# Side-chain replacements in a minibinder against a Gluconobacter thioredoxin domain-containing protein

The target is a thioredoxin domain-containing protein from Gluconobacter.

Target sequence: MSSGLLSRRSVVFGTVGLAVAVGYGASKLAGTGVRRGMPIDRLMPGKAVSGPVGFGLSGPGGVRYALASRRGVPFLLHVWATWCPPCRHELPGLAAFMKTWGPDCPVVPVAVSSGSPEEIHAFLERNEVAGLPVWAVAGEDLKAWCGNRALAIPVTFLIDGAGCIRATAAGSLDWAAPGAPAALRRVLAATSA

Starting binder sequence: SLEDEIEEIIENIRVLISLNTQYIEDLIAGKQSEKEAKDIRKYVMANTEEIMELTIELIEKLQ

Predicted starting complex, target first:
């Protein structure tokens, strides 16, 4: 009765074990130091896979920002945390990218599980990350909106004009790549079409 | 296409393994607070569960 189940279970466990070992080895070979992240083109839009984002963000001094205010305009929601090592490696490149783009940059970084906006600000000061906006998001708001998609931190969501997810990039993006601004413009243009 | 779907699943598995590797290396280095370590372990476990689910999906598509 159970021999077919044991056979399938043995194959699944053996396959997962092998995939993890190969993935670990490939990660060590590909990353001999700081990882650069995936190309922004990974965010090319697909079908909408969420309801409209509508939760608010908290900033220093009790400032609130309603993501619903961005209706009609595609943007990136970038979820990070102060304790997240790949996030910390990514922050200088992201901050530089946002500075170069200017005040209308379509990237909205938000910190989850990182304490108050004041604590997040102090963290960025200590780590000499200048120019990154300070927004905190409640983890329960993220989970209610997108479920487990926000658990693979860092994660970047492409949000369309209706407020829905059109693409998800788990892991770091290469904000410092010479073509990064052009890639984001292509992604946003494809989302607006 | 089925081929594009399979490639996407494999790439997602690779990324999740890479994230877990970085989290585990940080835990071994031991420079974070216990609260931060607890959060890191929570995310490692969640990523591991997603890798398992994606692997099952991959196997189903290959059959």
């Amino acid at each position: 009765m159970s021999s077919g189940l044991l056979s399938r279970r043995s194959v699944v466990f053996g396959t997962v074990g092998l995939a993890v070992a190969v993935g670990y080895g490939a990660s060590k070979l590909a990353g001999t130091g700081v990882r650069r992240g995936m190309p922004i083109d990974r965010l090319m839009p697909g079908k909408a896979v969420s309801g409209p984002v509508g939760f608010g963000l908290s900033g220093p001094g009790g400032v609130r920002y309603a993501l619903a205010s961005r209706r009609g305009v595609p943007f990136l929601l970038h979820v990070w945390a102060t304790w997240c090592p790949p996030c910390r490696h990514e922050l200088p490149g992201l901050a530089a990218f946002m500075k170069t783009w200017g005040p209308d940059c379509p990237v909205v970084p938000v910190a989850v599980s990182s304490g108050s906006p004041e604590e997040i600000h102090a963290f960025l000061e200590r780590n000499e990350v200048a120019g990154l906006p300070v927004w905190a998001v409640a983890g329960e708001d993220l989970k209610a909106w997108c479920g487990n998609r926000a658990l693979a931190i860092p994660v970047t969501f492409l949000i369309d004009g209706a407020g829905c997810i059109r693409a998800t990039a788990a892991g770091s993006l290469d904000w410092a790549a010479p073509g990064a601004p052009a890639a984001l413009r292509r992604v946003l243009a494809a989302t607006s079409a | 296409s089925l081929e594009d779907e399979i490639e996407e699943i494999i790439e997602n598995i690779r990324v999740l393994i890479s994230l877990n590797t970085q989290y585990i290396e940080d835990l071994i280095a031991g420079k974070q607070s216990e609260k931060e370590a607890k959060d890191i372990r929570k995310y490692v476990m969640a990523n591991t569960e997603e890798i398992m689910e994606l692997t099952i999906e991959l196997i189903e598509k290959l059959q």

All structures and effects on binding described here are computational predictions, not laboratory measurements.

## The early turns of helix 1

The first candidate, V15R in binder helix 1, is a poorer predicted binder than the starting design, which remains the baseline. Valine rests against target A170, whereas the arginine variant cannot be placed reliably on the target. A long, charged side chain probably suits this small nonpolar contact badly.

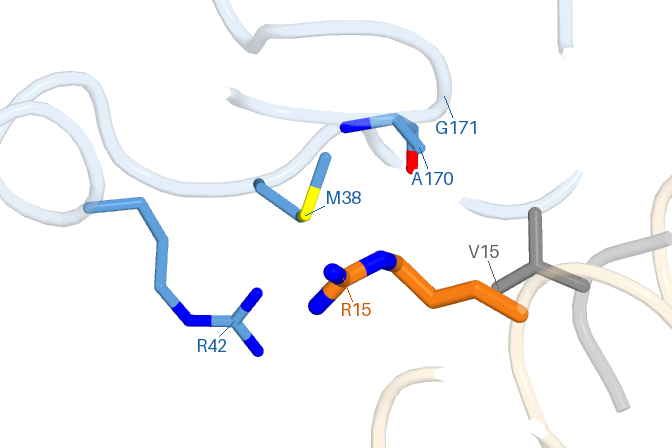
V15R near target M38, R42, A170 and G171, with the old side chain in gray, the new in orange and target residues in blue. These views use one predicted model apiece and draw its polar contacts as dashes; the description keeps to bonds found in a majority of the models.

Pairing E11D in helix 1 with N47D in helix 2 leaves predicted binding about level, and neither is kept. The shorter acid preserves the salt bridge to target R42, while binder position 47 only grazes target L151 and A152 in either form.

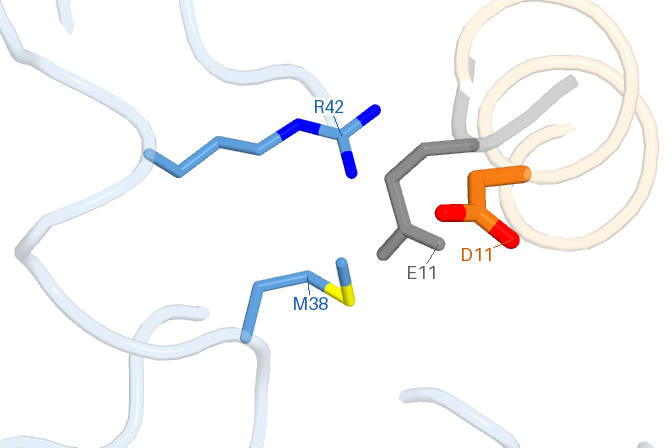
E11D beside target M38 and R42.

## The surface around target W83 and I153

I40Q, in helix 2, gives a better predicted binder and becomes the baseline. Glutamine lies against target W83 as isoleucine does, but its amide adds a hydrogen bond to that residue's backbone, a plausible source of the gain. Binder Y23 also gains contact with target W83, and binder E25 forms a salt bridge with target R35.

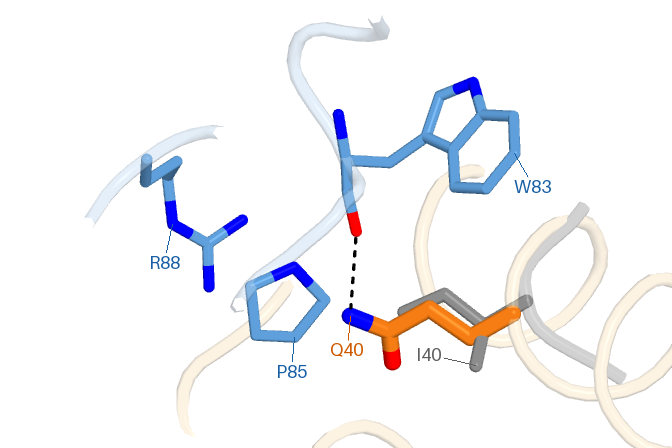
I40Q with target W83, P85 and R88.

The helix 1 candidate Y23N is far inferior by the score and is discarded. Tyrosine covers target W83, C84 and P85 and hydrogen-bonds to the backbone of target I153. With asparagine, no dependable binding arrangement emerges, perhaps because it is too short to span both sites.

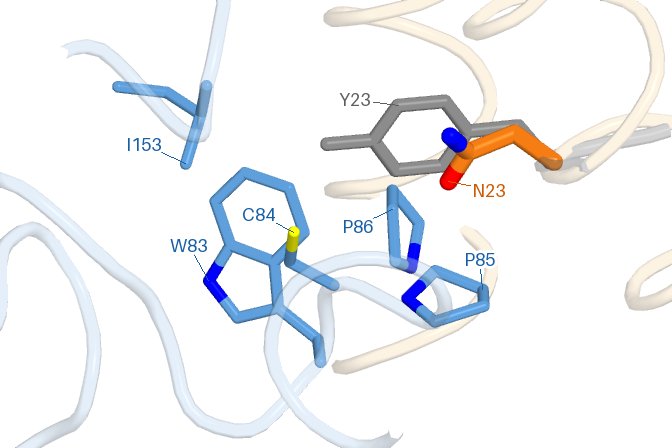
Y23N laid onto the baseline pose, with target W83, C84, P85, P86 and I153.

Y23M, at the same position, is a poorer predicted binder, so tyrosine stays. Methionine still touches target W83 and P85 but gives up the C84 contact and the I153 hydrogen bond, and several other contacts rearrange. Nonpolar packing alone appears to be an incomplete substitute.

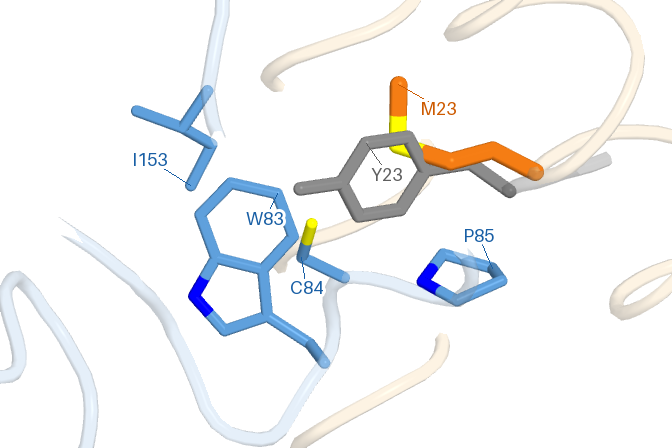
Y23M among target W83, C84, P85 and I153.

With Y43Q in helix 2, the candidate is far superior by the score and takes over as the baseline. Tyrosine leans on target W83, L151 and I153; glutamine keeps the W83 and I153 contacts and hydrogen-bonds to the L151 backbone. As at binder position 40, the likely advantage is a flexible amide that satisfies an exposed backbone group while still packing.

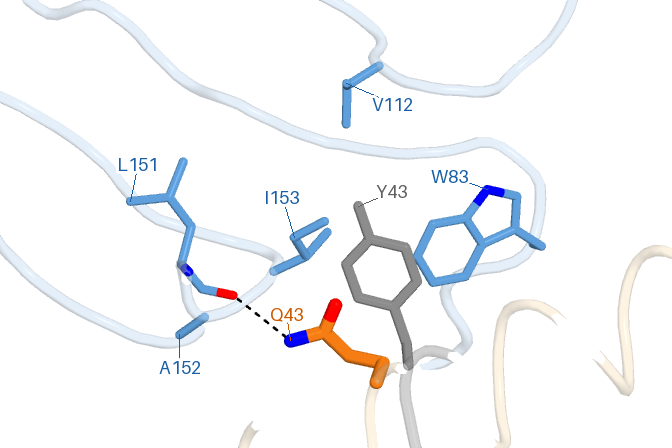
Y43Q with target W83, V112, L151, A152 and I153.

## The flanks of the interface

T21I, in helix 1, makes no appreciable difference to predicted binding and is not retained. Threonine touches target Y24, and isoleucine reaches target G23 as well. Binder E11 and Q22 meanwhile lose contact with target R42 and R35, respectively, which may offset the added packing.

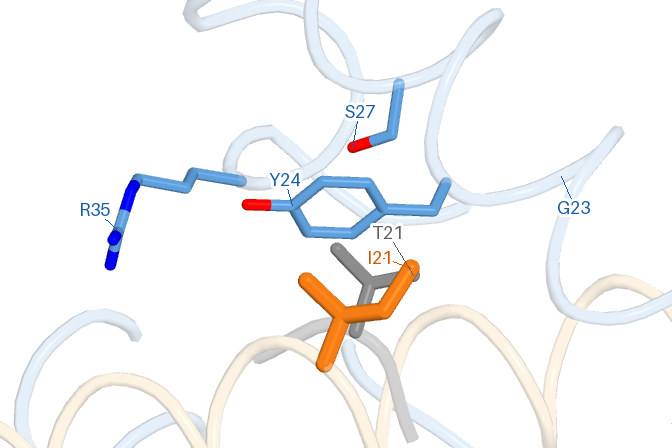
T21I near target G23, Y24, S27 and R35.

The candidate combining E11H in helix 1 with E36D in helix 2 is a better predicted binder, and both replacements enter the baseline. Glutamate 11 lies against target M38 and R42, its salt bridge having disappeared with Y43Q; histidine keeps both contacts and adds a hydrogen bond to R42. Binder position 36 meets target W83 with either acid, and binder N12 loses its hydrogen bond to target R42. Neither replacement can be credited alone.

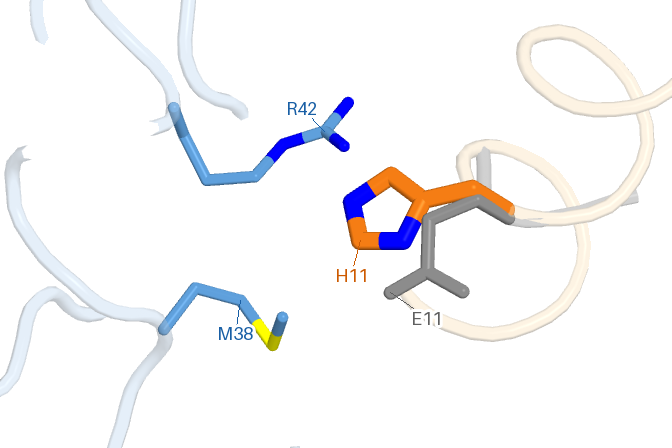
E11H beside target M38 and R42.

L16Y, in helix 1, is comparable to the baseline by the score, so leucine remains. Leucine only brushes target A152, while tyrosine settles against both A152 and A170. Covering more surface evidently need not improve the prediction.

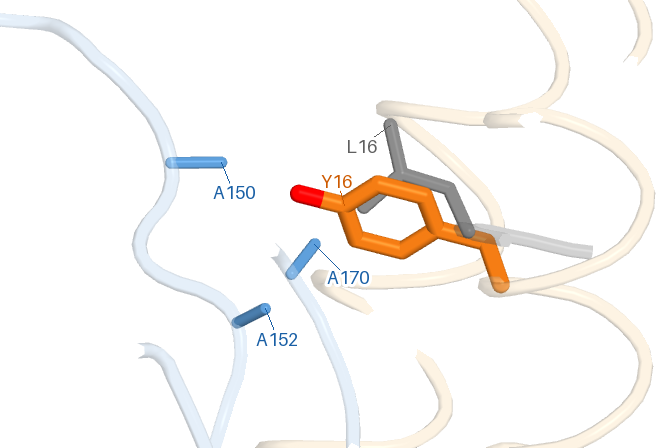
L16Y with target A150, A152 and A170.

## The middle of the two helices

Together, Q22M in helix 1 and Q40N in helix 2 yield a poorer predicted binder and are dropped. Methionine retains glutamine's contacts with target R35 and P86 and adds H89. Asparagine, one methylene shorter than glutamine, loses the backbone hydrogen bond to target W83 and scarcely reaches that residue. This loss is a reasonable explanation, but the binder also shifts, and the two effects cannot be separated.

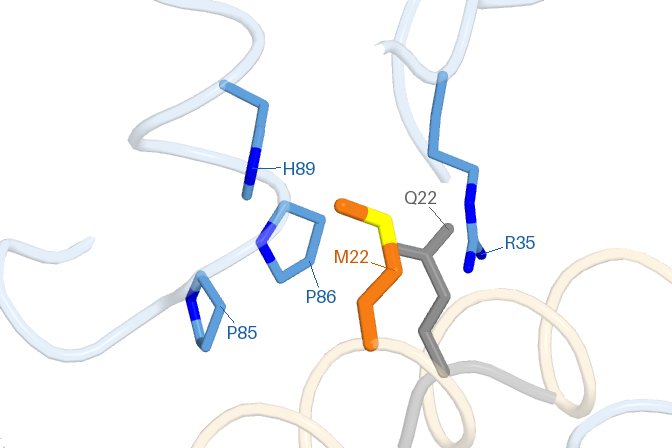
Q22M with target R35, P85, P86 and H89.

S18Y in helix 1, combined with N47V in helix 2, is far inferior by the score, and the baseline stands. Tyrosine touches target V34 as serine does, and valine rests on target A152, which asparagine only skims. The binder moves, losing the contact of its V15 with target A170 and the salt bridge from its E25 to target R35, while gaining others. Added bulk may displace it, though neither replacement can be singled out.

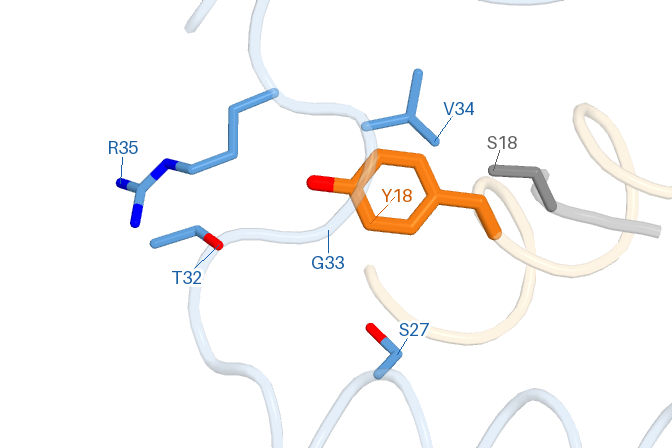
S18Y near target S27, T32, G33, V34 and R35.

Y23W produces a far poorer predicted binder and is set aside. Tryptophan keeps tyrosine's contacts with target W83 through P86 and touches I153, but loses the hydrogen bond to its backbone. Binder Q43 bonds to that backbone instead, without rescuing the candidate. Taken with Y23N and Y23M, this suggests that the site needs both tyrosine's ring shape and the placement of its hydroxyl.

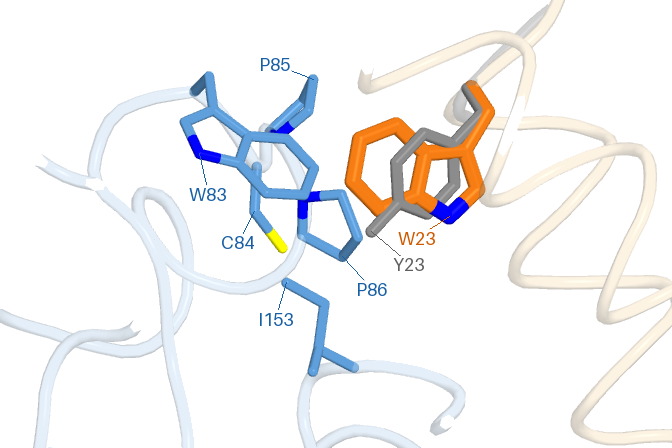
Y23W with target W83, C84, P85, P86 and I153, the baseline laid onto the new pose.

## The rim of the binding face

Predicted binding is essentially unchanged by D39N in helix 2, which is not carried forward. Both side chains sit against target W83, so the negative charge seems dispensable.

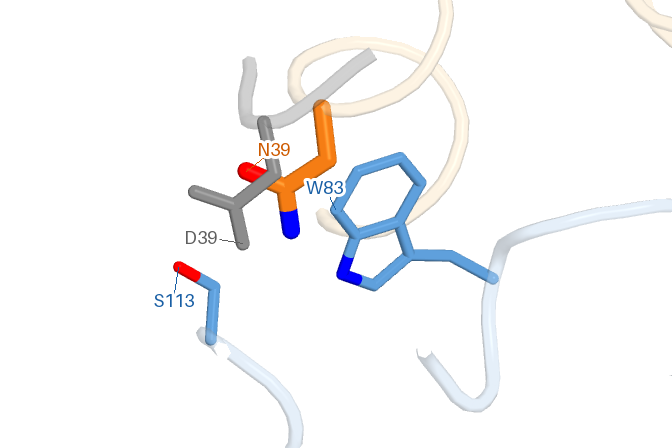
D39N beside target W83 and S113.

The helix 1 candidate I24T is on a par with the baseline by the score and is not adopted. Neither residue makes consistent contact with the target, which probably explains the tolerance.

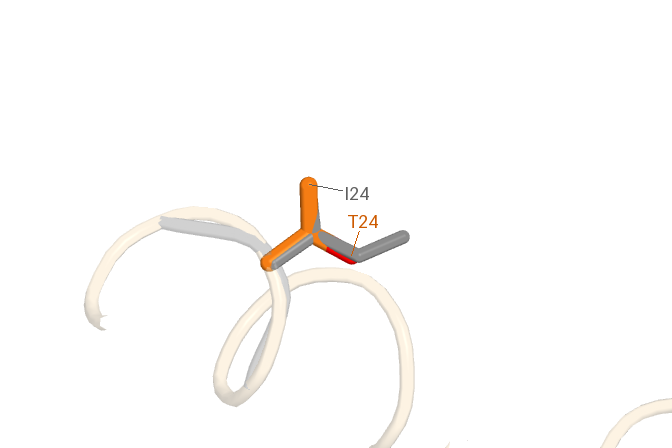
I24T, the baseline laid onto the new pose, with no target residue near enough to draw.

H11I is about as good a predicted binder as the baseline, and histidine stays. Isoleucine hardly reaches target M38 and R42 and cannot form histidine's hydrogen bond. However, binder N12 regains its bond to target R42 and binder V15 meets target M38, possibly compensating. Histidine itself therefore appears inessential.

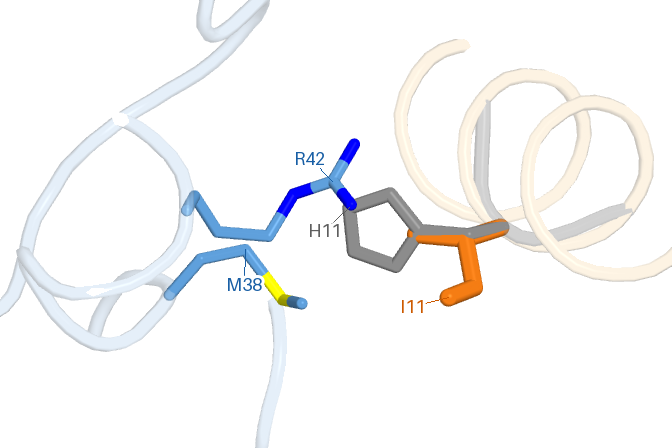
H11I with target M38 and R42, the baseline laid onto the new pose.

## The interface as a whole

The best design carries E11H, E36D, I40Q and Y43Q. It is a far better predicted binder than the start, and its interface is modelled with confidence.

Final binder sequence: SLEDEIEEIIHNIRVLISLNTQYIEDLIAGKQSEKDAKDQRKQVMANTEEIMELTIELIEKLQ

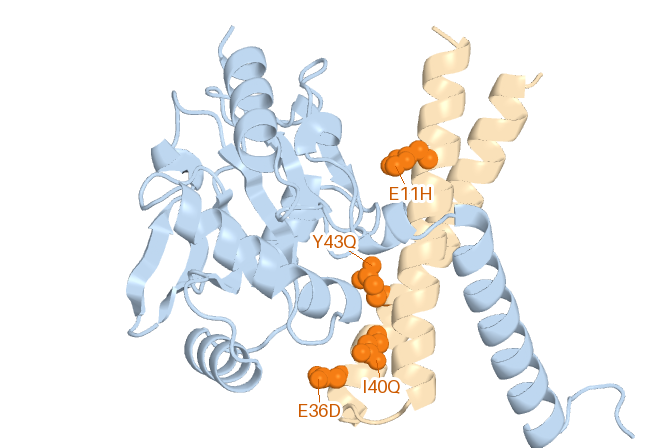
The final complex, with the target in pale blue, the binder in pale orange and side chains that differ from the start as orange spheres.

The predictions favor a binder that packs around target W83 to P86 while hydrogen-bonding to the nearby backbone. Binder Y23, Q40 and Q43 carry this arrangement, bonding to target I153, W83 and L151, respectively. Nonpolar binder V15 and L19 lie against target A170 and against P86 and G171. Binder E8, E25, D26 and E50 form salt bridges with target R42, R35, R88 and R149, although their individual contributions are untested.

Binder positions 11, 16, 21, 24 and 39 tolerate the alternatives examined. The predictions argue against arginine at 15, against asparagine, methionine or tryptophan at 23, and against the pairs Q22M with Q40N and S18Y with N47V. Above all, they favor tyrosine at 23 and glutamine at 40 and 43, side chains that reach the target's backbone without giving up packing.